Swapping residues in a minibinder against an NlpC/P60 protein

The binder covers a surface made mostly of loops on an NlpC/P60 domain-containing protein from Aneurinibacillus, where aromatic, aliphatic and charged side chains lie close together. All structures and binding outcomes here are computed, not measured.

Target sequence: MKKNFKAVTASLLTAGILLGGMAAPMQAEAADISAKYGSTLNISNESRVIDNIINTGKGLIGKAKYRHAYVPGKYMDCSGFIYYIFKKNGININTLDDDKQVKLGSYVPKNQLKKGDLVFFSTKKNKWDITHVGIYIGSGKILHMANTKYNVTISSLNSSWYKKYYVTARRVVK

Starting binder, 66 residues: MDFDSPEDRDLPPGGRLYSLMYRLRKRLKRNPSPADRAEYRRKAFRYARELGISRAETARLWRQLF

Backbone model:
Amino acid sequence: MKKNFKAVTASLLTAGILLGGMAAPMQAEAADISAKYGSTLNISNESRVIDNIINTGKGLIGKAKYRHAYVPGKYMDCSGFIYYIFKKNGININTLDDDKQVKLGSYVPKNQLKKGDLVFFSTKKNKWDITHVGIYIGSGKILHMANTKYNVTISSLNSSWYKKYYVTARRVVK
Amino acid sequence: MDFDSPEDRDLPPGGRLYSLMYRLRKRLKRNPSPADRAEYRRKAFRYARELGISRAETARLWRQLF
């Protein structure tokens, strides 16, 4: 006997209702908001949401492992980690691919980096063939799923590798 | 192509599907081919069905990677 989908998409109509104005006595599930391609998403309590995203990522230090897989919170690559920490905090990055993540939000000059900005790197001849991504946490540092040796860690943008391979930065929320 | 990588046997079904799609995407980046892309998509959806993953979820993951 084969069962149909059950209780799988109750969110469609609920999401419309939730987004439309279910403010005070909320019993319904909150829907994620989606990052924008080419522009920065304005959100309420932006500083608190960004701090929560960064804290979610820091909470994975010593716990999540680098793999070219996506098992949320356990096994992720660099772009999967970015997707996960935003998704955990109600923001849908919409893609697990760093070559698409680099097109989200708005360009940020390196000297104007702020906490929450995504920073992109490439070791390829074509620098727009992105090979790495992290989230800027202030003070010249990024939080990222670095590699199989370090997994989730904090690195300085001023160290030689990150200076050499820096490509661009994007602001997804403000 | 063998969709069941021994390295992925400790992963849940969603993790196995992602790992396959990642490897297929990597092949397409090295050797772009519309015919191969279409074939890889058919294979990924067949594998997803074998893993018990819905067509809708498989399509969402495909769009996130391709």

The binder's opening loop lies against target R67, V71 and Y75, helix 1 runs past target H68, L96, D97 and D99, and helix 3 ends near target Y83. Residues belong to the binder unless marked as the target's. Each trial alters the reference, meaning the best design so far, and is compared with it.

Trial 1. Y47 in helix 2 has no lasting target contact. Q64 in helix 3 hydrogen-bonds to target Y83 and rests against target T95 and L96. Does Y47F+Q64L leave predicted binding better or worse?

Result: Far better, and this becomes the reference. L64 nestles against target Y83, N94 and L96, keeping the backbone hydrogen bonds. Leucine probably suits this partly hydrophobic patch, though Y47F may contribute.

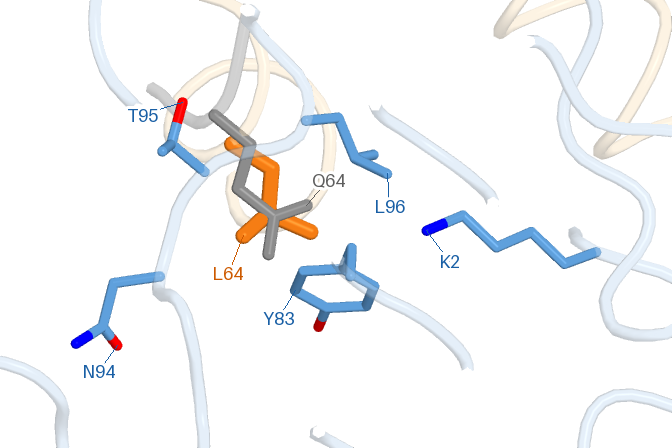
Q64L, with the old side chain gray, the new one orange, and target residues including Y83, N94 and L96 blue. Each close-up shows one of several predicted models, with close polar atoms joined by dashes; the discussion ignores those that don't recur across predictions.

Trial 2. In helix 1, Y18 contacts target H68, A69, Y70 and L96 and hydrogen-bonds to target D77, while K29 forms salt bridges with target D99 and D129. L64 sits against target Y83 and L96. Is Y18F+K29S+L64Q predicted to bind more strongly?

Result: No, far weaker. The variant cannot be placed reliably, so its contacts are unknown. Losing the hydroxyl, the charge or the leucine could each matter.

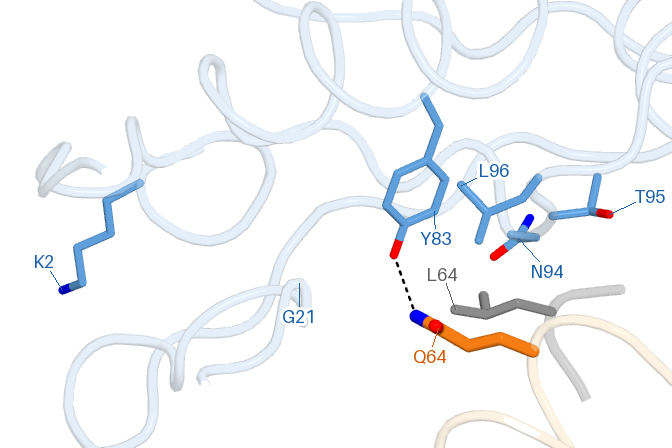
L64Q beside target Y83, N94, T95 and L96.

Trial 3. Neither G14 nor K26, both in helix 1, holds on to the target. Is G14E+K26D expected to bind worse?

Result: No, about equally, so the reference stays. D26 hydrogen-bonds to target H68 and Y22 reaches target A69, but Y18 loses target H68, A69 and D77. These changes may cancel.

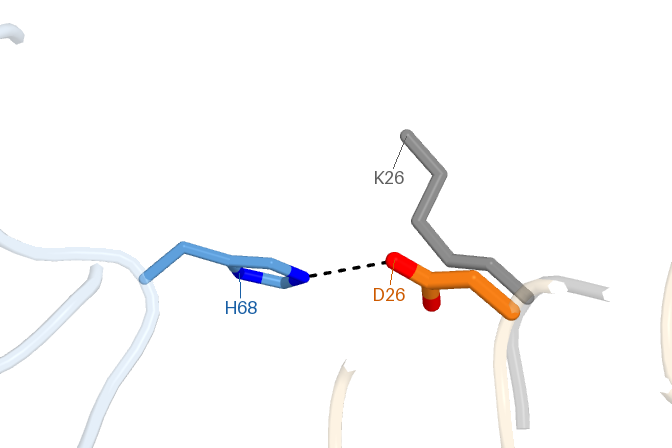
K26D beside target H68.

Trial 4. F3 in the opening loop has no stable target contact, and L65 in helix 3 leans on target L96. Say we make F3P+L65V: gain, loss or no real change in modelled binding?

Result: Gain, and both swaps carry forward. P3 stays unengaged, and V65 only grazes target L96 and D97. The contacts do not explain the improvement.

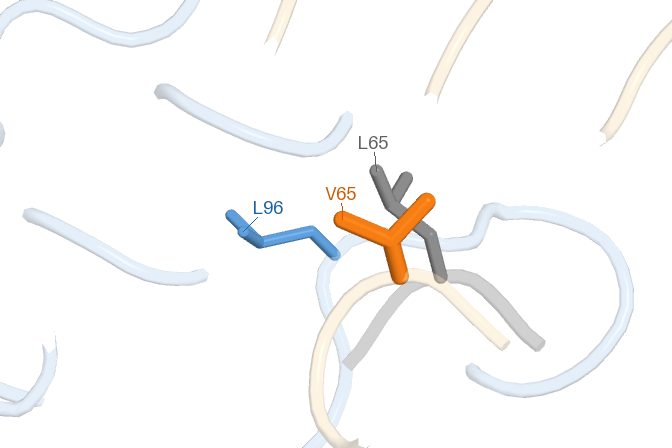
L65V beside target L96.

Trial 5. S19 in helix 1 brushes target H68, while D36 in helix 2 and E57 in helix 3 lack target partners. True or false: S19A+D36Q+E57K is predicted to favor binding?

Result: False; it is predicted to disfavor binding. A19 still brushes target H68, and the other two remain unengaged. D8 loses its salt bridge to target R67, though that need not be the cause.

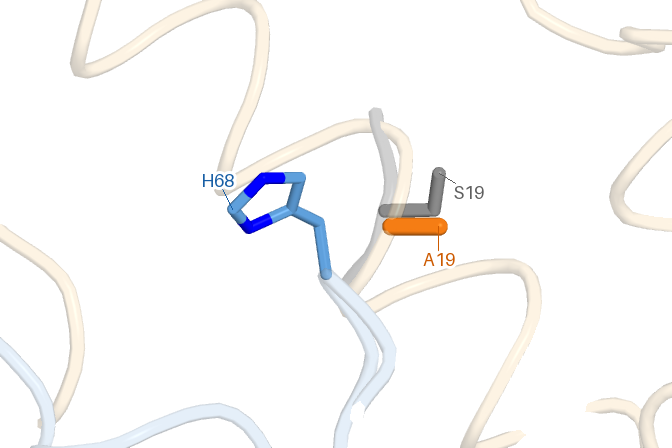
S19A beside target H68.

Trial 6. In helix 3, R60 has no lasting target contact, R63 grazes target N94, and V65 grazes target L96 and D97. Does R60W+R63I+V65Y make computed binding better or worse?

Result: Far worse. Y65 presses against target L96 and D97, W60 skims target L12 and Y83, and I63 has no partner. The binder shifts, perhaps to accommodate the bulky rings.

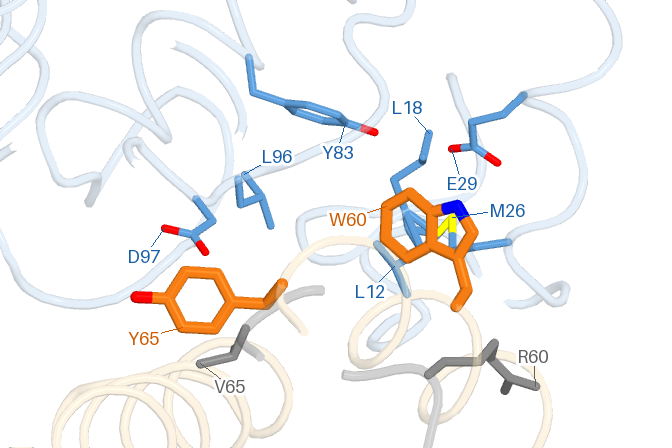
R60W+V65Y with target residues including L12, Y83, L96 and D97.

Trial 7. G14 lightly touches target Y70. R25 in helix 1 forms a salt bridge with target D97, as K29 does with target D99 and D129. Is G14Q+R25E+K29D a stronger binder in the predictions?

Result: No, far weaker. Q14 makes no lasting contact, E25 lies near target D97, and D29 near target D99. Repulsion between negative charges has probably replaced attraction.

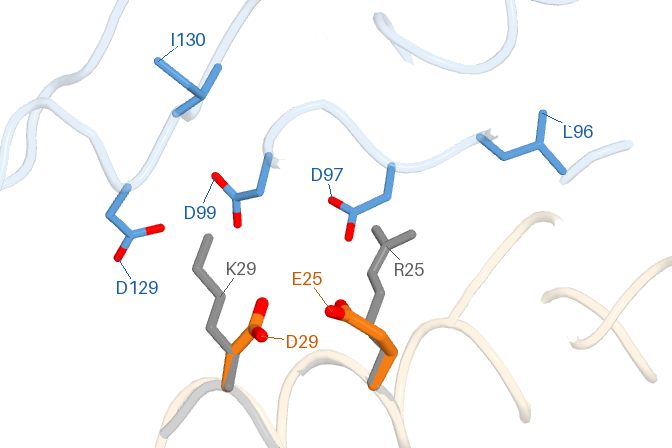
R25E+K29D with target residues including D97, D99 and D129.

Trial 8. At the start of helix 1, P13 has no target partner, and G15 skims target A69, Y70 and V71. Is P13R+G15D expected to bind worse?

Result: Yes, far worse, with no dependable bound arrangement. Aspartate may not fit where glycine approaches the target, or losing proline may loosen the start of the helix.

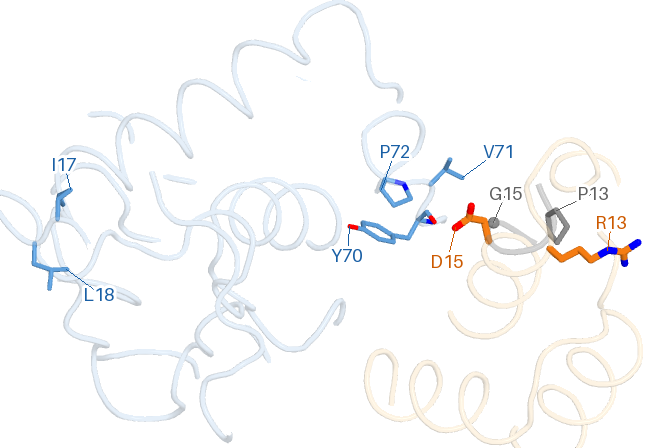
P13R+G15D with target residues including Y70, V71 and P72.

Trial 9. K29 pairs with target D99 and D129, and L64 rests against target Y83, N94 and L96. Suppose we introduce K29Q+L64W: a predicted gain, loss or no real change?

Result: A large loss, and the binder's placement becomes uncertain. Glutamine cannot form salt bridges and tryptophan may be too large, so either could be responsible.

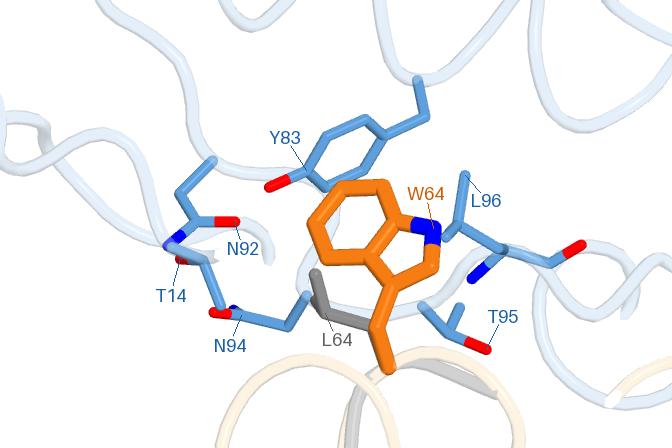
L64W laid onto the earlier design's pose, near target Y83, N94 and L96.

Trial 10. K26, E50 in helix 2 and R55 in helix 3 all lack stable target contacts. True or false: K26D+E50R+R55P would favor modelled binding?

Result: True, and this is the new reference. The binder shifts, D26 hydrogen-bonds to target H68, Y22 meets target A69, and K29 adds a salt bridge to target D97. Y18 again loses target H68, A69 and D77. Since K26D brought no gain alongside G14E, the accompanying swaps seem to matter, although R50 and P55 remain unengaged.

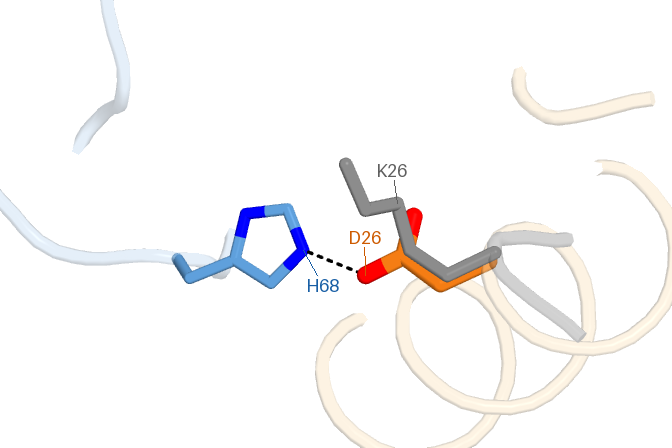
K26D beside target H68.

Trial 11. E7 in the opening loop and F66 at the chain's end make backbone hydrogen bonds to target R67 and K100, respectively. Does E7D+F66L leave predicted binding better or worse?

Result: Far worse. Both bonds survive, so the contacts offer no explanation. Either original side chain might help hold the binder's shape.

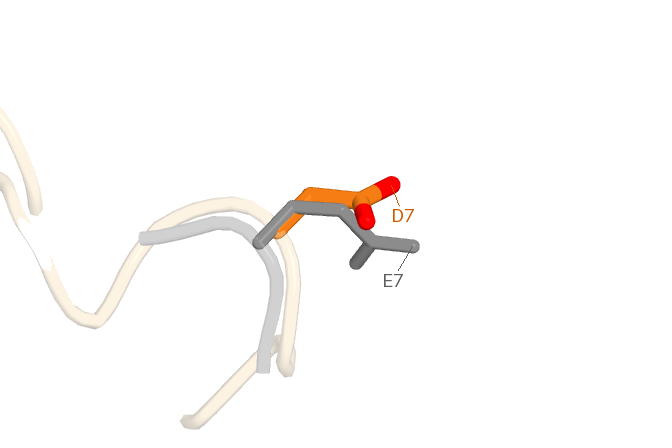
E7D, with no target residue close enough to draw.

Trial 12. Neither D36 nor R63 holds a target contact in the current reference. Is D36N+R63D computed to be a stronger binder?

Result: No, about equivalent, and neither swap is kept. N36 stays unengaged and D63 just brushes target N94, suggesting that both positions are peripheral.

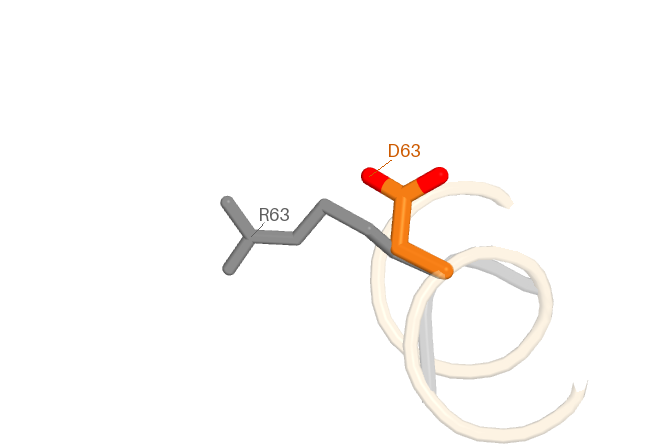
R63D, with no target residue close enough to draw.

Trial 13. Y22 in helix 1 lies against target H68, A69 and L96, and D26 hydrogen-bonds to target H68. Is Y22F+D26K expected to bind worse?

Result: Yes, worse. The binder shifts, F22 keeps only target H68, K26 has no partner, and K29 loses target D97. Y18 regains target H68, A69 and D77, which apparently does not compensate.

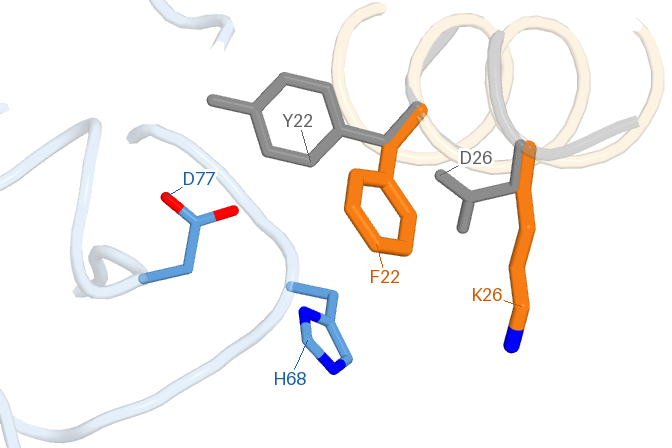
Y22F+D26K near target H68 and D77, with the old binder laid onto the new pose.

Trial 14. R25 now only grazes target H68, L96 and D97, while F66 has its backbone bond to target K100. Say we make R25N+F66I: gain, loss or no real change in predicted binding?

Result: A large loss. N25 hydrogen-bonds to target D97, I66 keeps the backbone bond, Y18 reaches target A69, and L64 bonds to target T95. However, the binder shifts, parting D26 from target H68 and Y22 from target A69. That trade may be costly, as may losing the ring of F66.

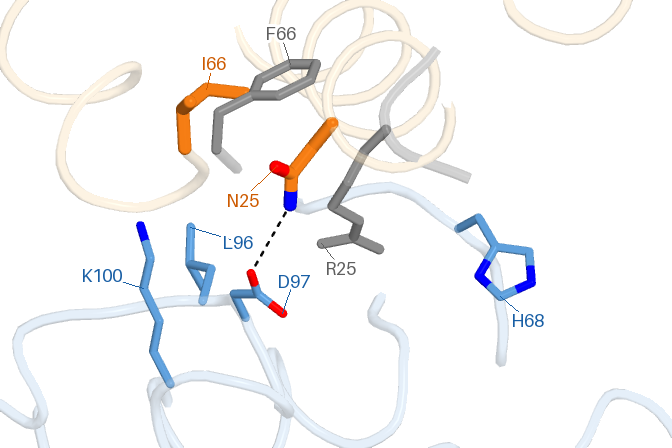
R25N+F66I with target H68, L96, D97 and K100.

Trial 15. S19 skims target H68 and A69, while L24 in helix 1 and L61 in helix 3 have no target partners. True or false: S19A+L24M+L61M is predicted to favor binding?

Result: True, and all three carry forward. A19 keeps the same light contacts, and neither methionine engages the target. D8 loses its salt bridge to target R67, as in trial 5, so that bridge seems dispensable. The methionines may improve internal packing, but the contacts leave the gain unexplained.

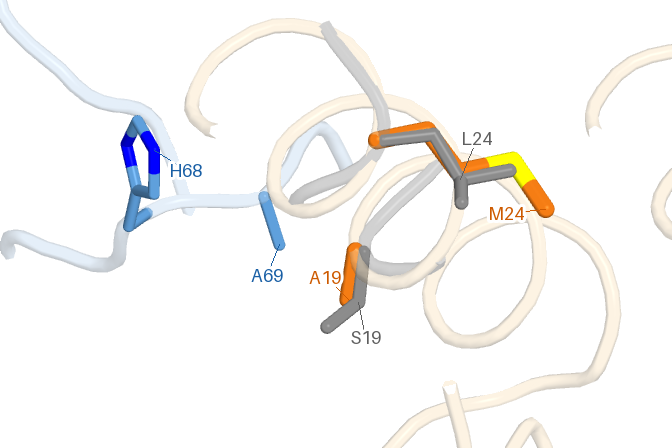
S19A+L24M with target H68 and A69.

Trial 16. P12 in the opening loop rests on target V71. R25 lies along target D97 and hydrogen-bonds to the backbone of target L96. Is P12L+R25Q predicted to bind more strongly?

Result: No, far weaker, and no trustworthy placement emerges. Leucine may leave the loop too flexible, and glutamine lacks arginine's reach and charge.

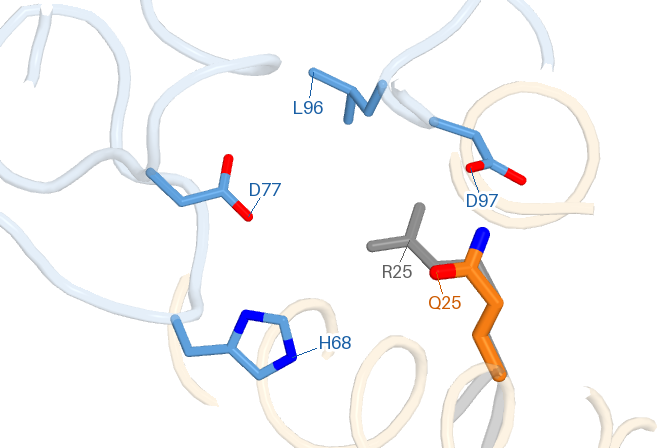
R25Q laid onto the earlier design's pose, near target H68, D77, L96 and D97.

The best design overall comes from trial 15 and is predicted to bind far better than the start, with a confidently modelled interface. It carries F3P+S19A+L24M+K26D+Y47F+E50R+R55P+L61M+Q64L+L65V.

Final sequence: MDPDSPEDRDLPPGGRLYALMYRMRDRLKRNPSPADRAEYRRKAFRFARRLGISPAETARMWRLVF

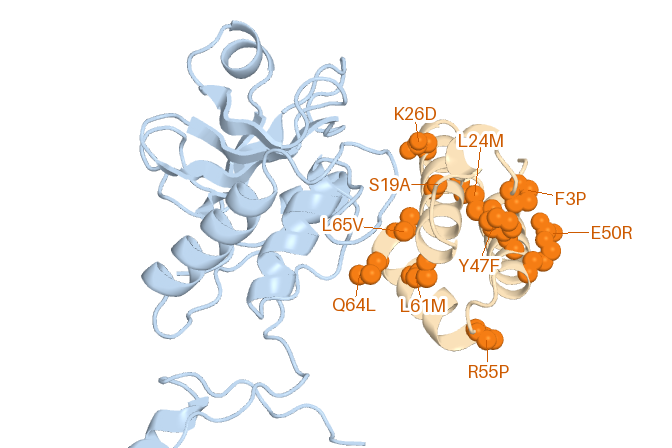
The whole final complex, with the target pale blue, the binder pale orange, and side chains that differ from the start as orange spheres.

What does this target want from a binder? Every trial combined swaps, so preferences at single positions are inferences. The predictions favor long, positive side chains at 25 and 29, facing target D97 and D99, and a medium-sized hydrophobic one, leucine, at 64 against target Y83 and L96. They favor tyrosines at 18 and 22 to cover target H68, A69, Y70 and L96, and accommodate aspartate at 26 as a hydrogen-bond partner for target H68. In the opening loop, the favored design keeps E7, acidic D10 and hydrophobic L11 around target R67, with P12 on target V71.

The predictions argue against acidic or neutral replacements at 25 and 29, added aromatic bulk at 60, 64 and 65, and charges in place of P13 and G15. They also favor leaving F66 alone, since both variants that replaced it fared far worse despite keeping its backbone bond.